# Fitting a minibinder to a Leptospira DUF3293 protein

A phenylalanine sits on a loop of this target, a DUF3293 domain-containing protein from Leptospira, in a site otherwise rich in arginine and lysine. A 63-residue minibinder lies against it, making contact through its first two helices and the loop between them.

Target sequence: MDSYLKTRYLVFEPNLSIFAESFNPTLDRFLKEHGKKEWAYLTAFNPRSEVISSEKNRRRNDELKQELDGYSIFEGEGKGDDPDWIPESSFLVLGISERKAILLGKKFQQNAILIGRIGCRSKLKFLY

Starting binder: DEDAYLEEFDEILRQAVASGITEAEAEAMFAELYVDELGGVNSPEYKRLRAIFMARLEELKRQ

Folding the sequences together gives this model.
Amino acid sequence: MDSYLKTRYLVFEPNLSIFAESFNPTLDRFLKEHGKKEWAYLTAFNPRSEVISSEKNRRRNDELKQELDGYSIFEGEGKGDDPDWIPESSFLVLGISERKAILLGKKFQQNAILIGRIGCRSKLKFLY
Amino acid sequence: DEDAYLEEFDEILRQAVASGITEAEAEAMFAELYVDELGGVNSPEYKRLRAIFMARLEELKRQ
């Protein structure tokens, strides 16, 4: 199966590690503390999984962060199994609907996003 | 107050069962979500509500 299940979706503060298709009680507690039921883990890095410059990735994430104005967001990074792949700076976003997260993922040409709901396994959602 | 917990339990557990939660995973989830607000694992309130939560899990799995 799937190298996707081995990708670590890290949140720096609080210190969380999220994996696809898994329950995460610590994340569930974090959601409950914020009074939120839904979440997404989003990045604008490397559209269509194609490596671009660090400056372009930073500017894309700045734009994504602006689109997330009004949400509680927490910085992190996604790192897959490939040791040569640079971790992708990312945001855990609380209180975002699945539909909105999908629209943002598509806007920033992401092949997949990670989404979930309190008490559920995280879901890796392929957008293409 | 207890009614609020029961409503929250049903909301969480229906989603968790749909996601294929095991009994061990549900116990860990309950502990993480409620241990602090219910006064720790030794509090009578914690023990009572945990038992209710786990019984609801079993009931929902049978549906």

Every structure and outcome here is computed, so even plausible binding effects remain unmeasured predictions. Each candidate applies its swaps to the current lead, the best binder so far.

## Both helices and the connecting loop

The first candidate combines E11I and A16I. The binder's Glu11 forms salt bridges with target Lys37 and Arg117, while Ala16 grazes target Phe23 and Gly119. The pair is predicted to weaken the interaction greatly, and no reliable pose emerges. Lost charge pairing or crowding could be responsible.

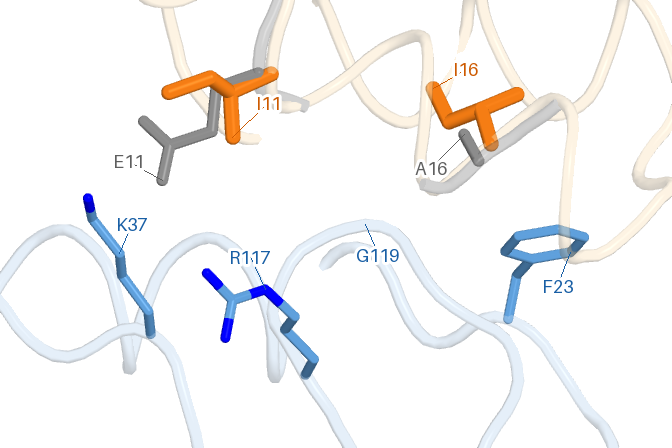
E11I and A16I overlaid on the earlier pose near target Phe23, Lys37, Arg117 and Gly119, with old side chains gray, new ones orange and target residues blue. Only one of the repeated predictions is pictured each time, with dashes for its possible hydrogen bonds; some don't hold up in repeat predictions, and the text doesn't count them.

Next come I21K and E32G. The binder's Ile21 rests on target Phe23, and its Glu32 touches target Pro25 and Thr26 and pairs with Arg29. This candidate models far worse than the current lead, with no trustworthy pose. Lysine is a poor substitute in a greasy contact, and glycine tends to loosen helices, so either could hurt.

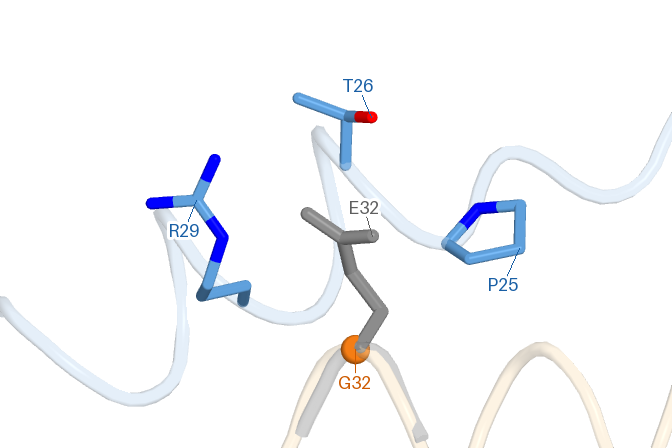
E32G overlaid on the earlier pose beside target Pro25, Thr26 and Arg29.

A16L and M29K replace the binder's Ala16 and Met29, both next to target Phe23 and Gly119. Calculations indicate that they strongly disfavor the complex, leaving its geometry uncertain. Leucine may be too bulky, or lysine's charge unwelcome in a nonpolar spot. The starting design remains the lead.

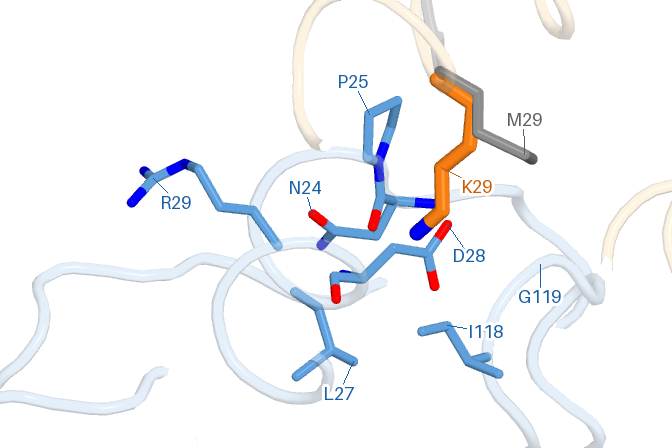
M29K overlaid on the earlier pose near target Pro25, Asp28, Ile118 and Gly119.

## The end of helix 1 and the face of helix 2

S19D changes a serine that lies against target Phe23 and Arg121, hydrogen bonding to the latter through its own backbone. Predicted affinity goes up. Aspartate keeps those contacts, reaches target Cys120 and adds a hydrogen bond to the Arg121 backbone. A short acceptor seems well placed here, and this becomes the current lead.

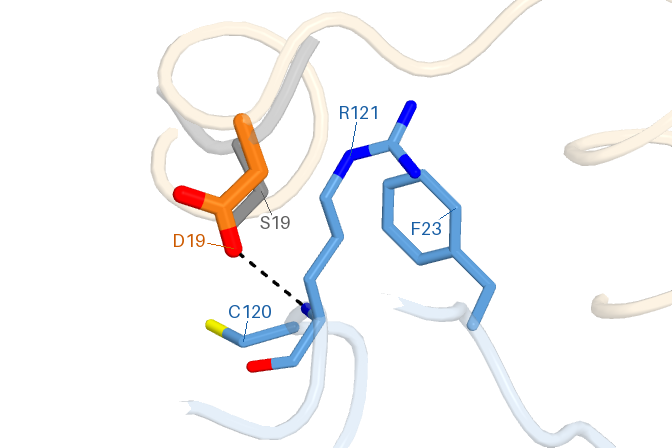
S19D with target Phe23, Cys120 and Arg121.

Q15R arrives with Y34W. The binder's Gln15 touches target Cys120 and hydrogen bonds to Arg117, while Tyr34 leans on target Lys32. The pair outperforms the current lead in the predictions, and both swaps carry forward. Arg15 lies against Arg117 and Cys120 despite the nearby like charge, Trp34 only brushes Lys32, and binder Glu32 leaves target Thr26. These contacts don't readily explain the gain.

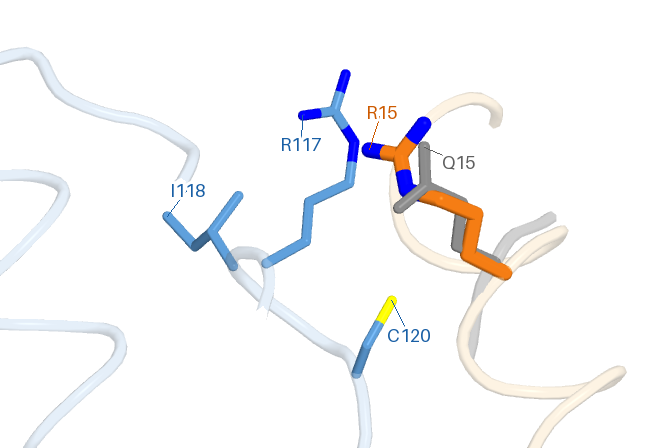
Q15R with target Arg117, Ile118 and Cys120.

A28Y enlarges an alanine that just reaches target Pro25. Predicted binding resembles that of the current lead, so alanine stays. Tyrosine covers Pro25 and hydrogen bonds to target Thr26, and binder Met29 also meets Pro25. Extra contacts evidently need not add up to a benefit.

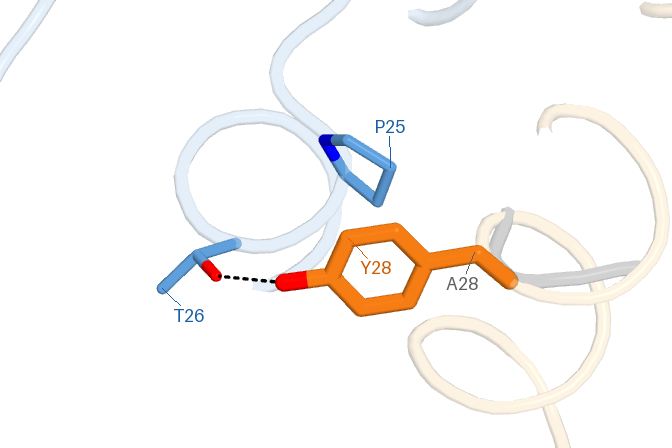
A28Y with target Pro25 and Thr26.

L33A trims a leucine nestled against target Asp28 and Lys32. The thing to know about this swap is that it sharply weakens the modelled interaction. No dependable pose remains, suggesting that leucine's nonpolar bulk helps seat helix 2.

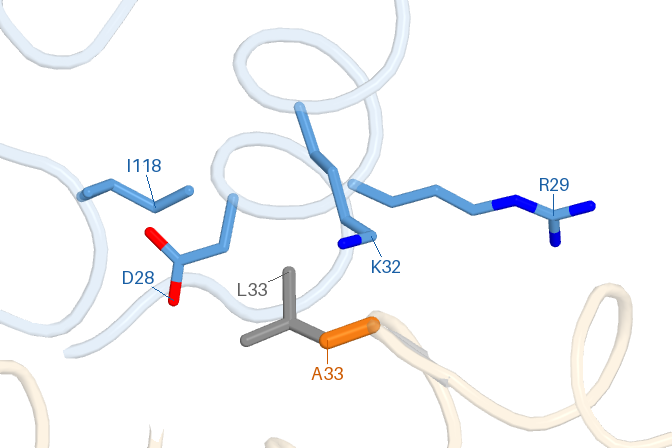
L33A overlaid on the earlier pose among target Asp28, Arg29, Lys32 and Ile118.

R15K and D19E both preserve charge. The binder's Arg15 contacts target Arg117 and Cys120, and Asp19 contacts target Phe23, Cys120 and Arg121. The candidate is predicted to perform worse than the current lead. Lysine no longer packs against Arg117, and glutamate keeps the hydrogen bonds but loses Phe23. Shape appears to matter, though the two effects cannot be separated.

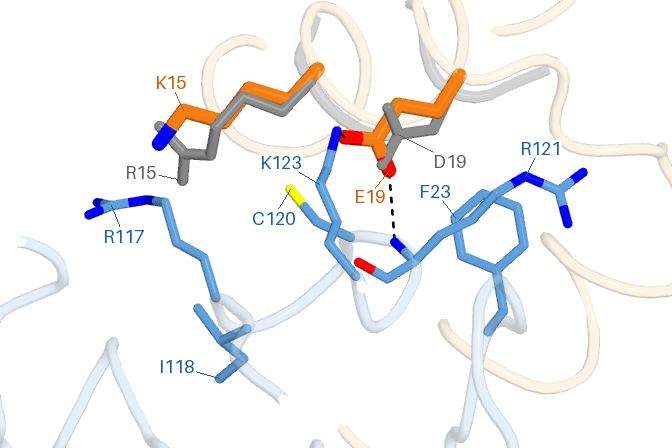
R15K and D19E with target Phe23, Arg117, Cys120 and Arg121.

A28E puts an acid in place of the alanine skimming target Pro25. Calculations find it roughly neutral toward complex formation. Glutamate rests on the proline but gains no salt bridge, which may be why little changes. It is not kept.

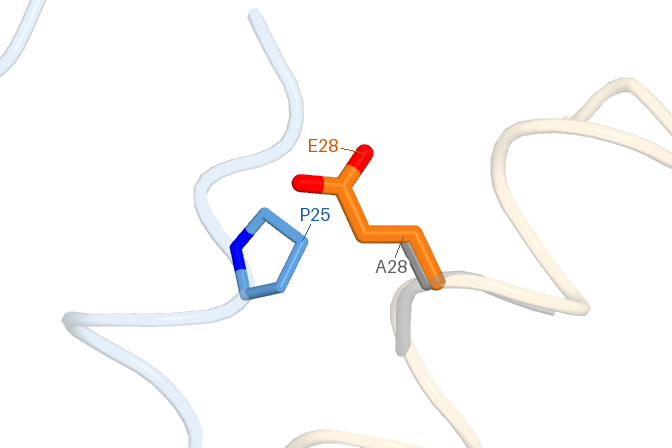
A28E beside target Pro25.

D19Y replaces the aspartate tucked against target Phe23, Cys120 and Arg121. Expected affinity drops steeply, and the pose becomes unreliable. The ring probably cannot fit where serine and aspartate do, or reproduce aspartate's bond to the target backbone.

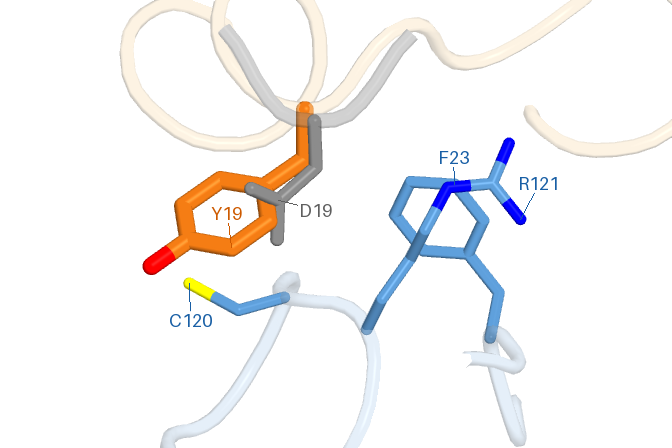
D19Y overlaid on the earlier pose near target Phe23, Cys120 and Arg121.

R15Q undoes the arginine lying along target Arg117 and Cys120, leaving binder Trp34 in place. It underperforms the current lead in the model. Glutamine now touches only Cys120. This isolates a contribution from Arg15, perhaps because arginines can stack their flat ends despite sharing a charge.

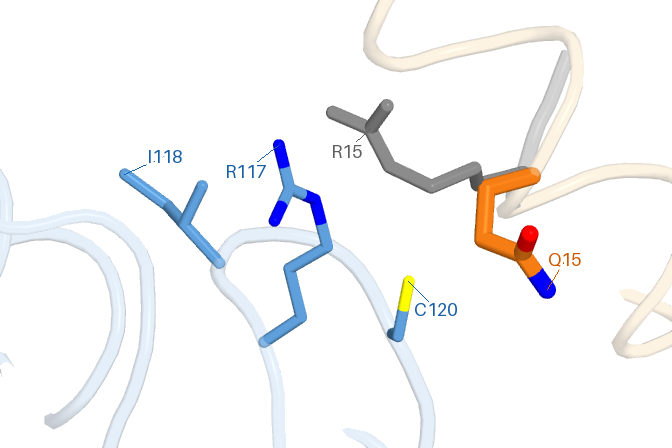
R15Q with target Arg117, Ile118 and Cys120.

## Around the target's Pro25, Arg29 and Gly119

A28P and E32D alter two binder residues near target Pro25, with Glu32 also paired to target Arg29. Predicted binding trails the current lead by a wide margin. Yet both new residues touch Pro25, and aspartate keeps the salt bridge and bonds to the target's Thr26 backbone. Elsewhere, binder Glu25 pairs with target Arg121, and Leu33 reaches target Ile118. The contacts don't explain the loss, though proline may strain the helix.

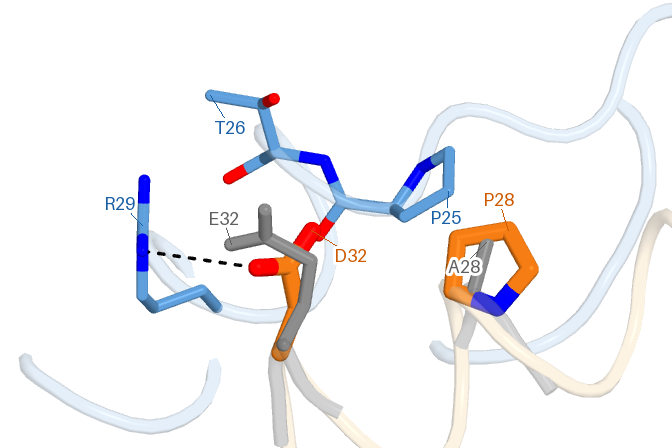
A28P and E32D with target Pro25, Thr26 and Arg29.

D36E lengthens an acid that has no consistent target contact. The swap leaves the predicted interaction essentially alone. Glutamate finds no lasting partner either, and aspartate stays.

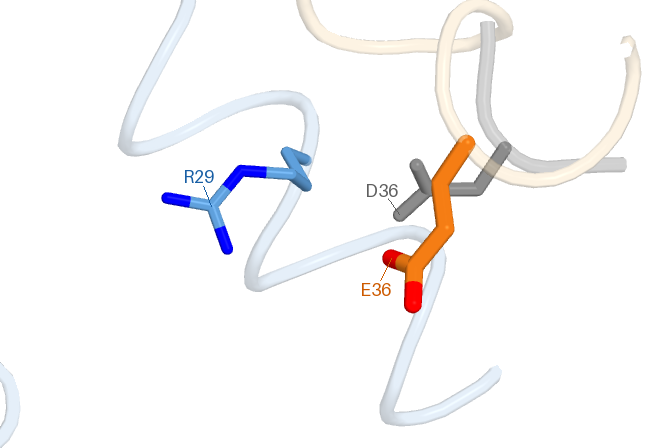
D36E near target Arg29.

A16S adds a hydroxyl to the alanine grazing target Phe23 and Gly119. This candidate models better than the current lead and replaces it. Serine hydrogen bonds to the Gly119 backbone, while binder Met29 loses contact with Phe23. A small polar group seems to suit this spot, consistent with the poor showing of candidates carrying isoleucine or leucine here.

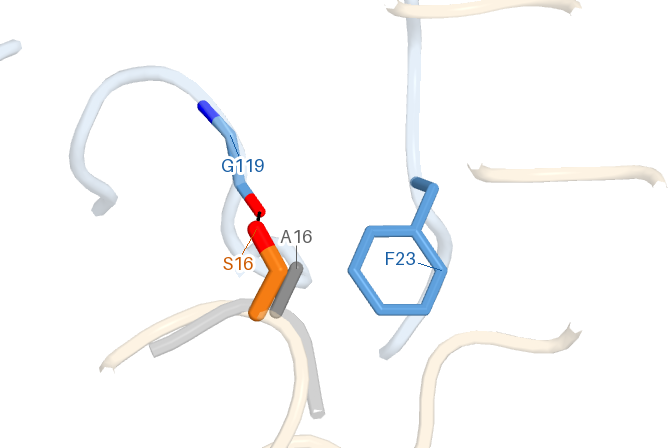
A16S with target Phe23 and Gly119.

F9M comes with E32A. The binder's Phe9 has no regular target contact, while Glu32 touches target Pro25 and holds Arg29 by a salt bridge and a backbone hydrogen bond. Calculations indicate that the pair favors the complex, so both carry forward. Alanine loses the salt bridge but keeps the other contacts, Met9 stays off the interface, and binder Ile12 and Leu33 now meet target Ile118. The helices may settle more snugly, though neither swap can be credited alone.

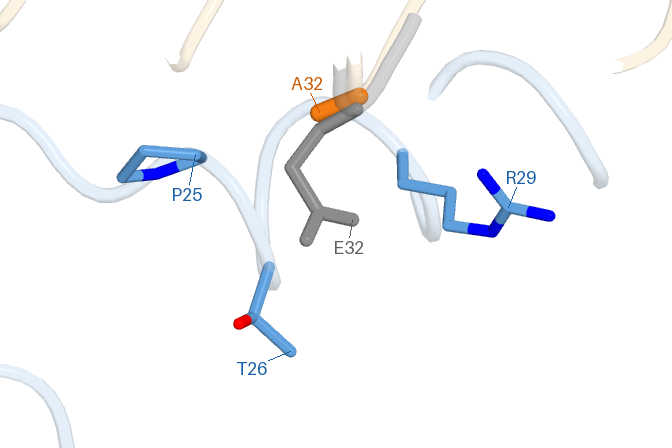
E32A with target Pro25, Thr26 and Arg29.

L33F is paired with D36E. The binder's Leu33 sits against target Asp28, Lys32 and Ile118, and Asp36 now forms a salt bridge with target Arg29. Predicted affinity falls sharply. Both replacements keep those contacts, and a few new ones appear, including a backbone bond from Phe33 to Arg29. However, binder Glu8 loses target Lys32, and Arg15 loses target Cys120. Since D36E was neutral in an earlier lead, the likelier cause is the larger ring shifting the fit.

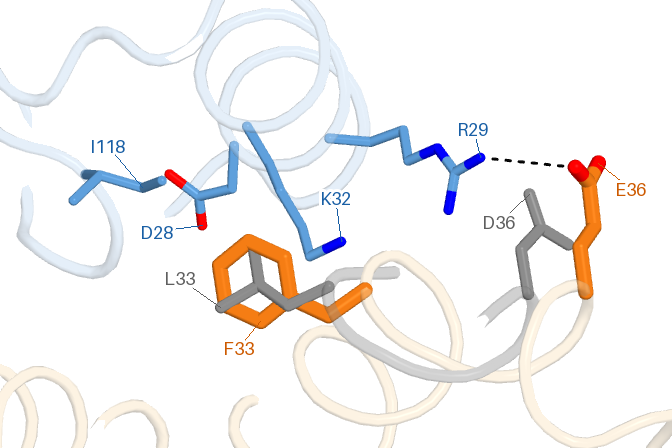
L33F and D36E with target Asp28, Arg29, Lys32 and Ile118.

A28M lengthens the alanine now resting on target Pro25. It matches the current lead in the predictions and is not adopted. Methionine simply keeps that contact, suggesting a tolerant edge of the interface.

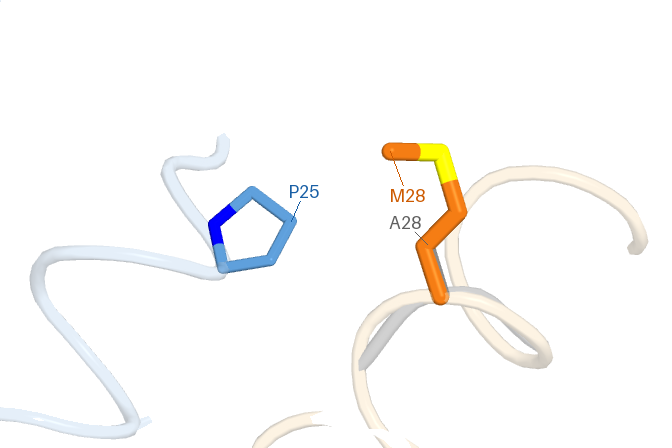
A28M beside target Pro25.

## The whole interface

The best design overall carries F9M, Q15R, A16S, S19D, E32A and Y34W. It is predicted to bind far better than the start, with a confidently modelled interface.

Final binder: DEDAYLEEMDEILRRSVADGITEAEAEAMFAALWVDELGGVNSPEYKRLRAIFMARLEELKRQ

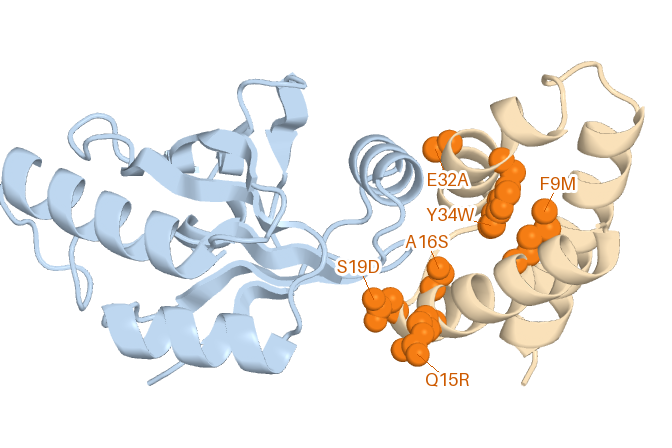
The final complex, with the target pale blue, the binder pale orange and side chains that differ from the start as orange spheres.

On helix 1, the predictions favor arginine at binder position 15 against target Arg117, and small polar side chains that reach the target's backbone: serine at 16 for Gly119 and aspartate at 19 for Arg121. On helix 2, they favor leucine at 33, between target Asp28, Lys32 and Ile118. Alanine serves at 32, at least alongside Met9, while position 28 accepts tyrosine, glutamate or methionine without gain.

The best model also keeps binder Ile21 on target Phe23 and Met29 on target Gly119. Its Glu8 and Glu37 pair with target Lys32, Glu11 with Lys37 and Asp36 with Arg29, though none of these was shown individually to be essential.

The predictions argue most directly against glutamine at 15, tyrosine at 19 and alanine at 33. From combined swaps, they also caution against bulk at 16, an aromatic ring at 33, lysine at 21 or 29, and proline or glycine within helix 2.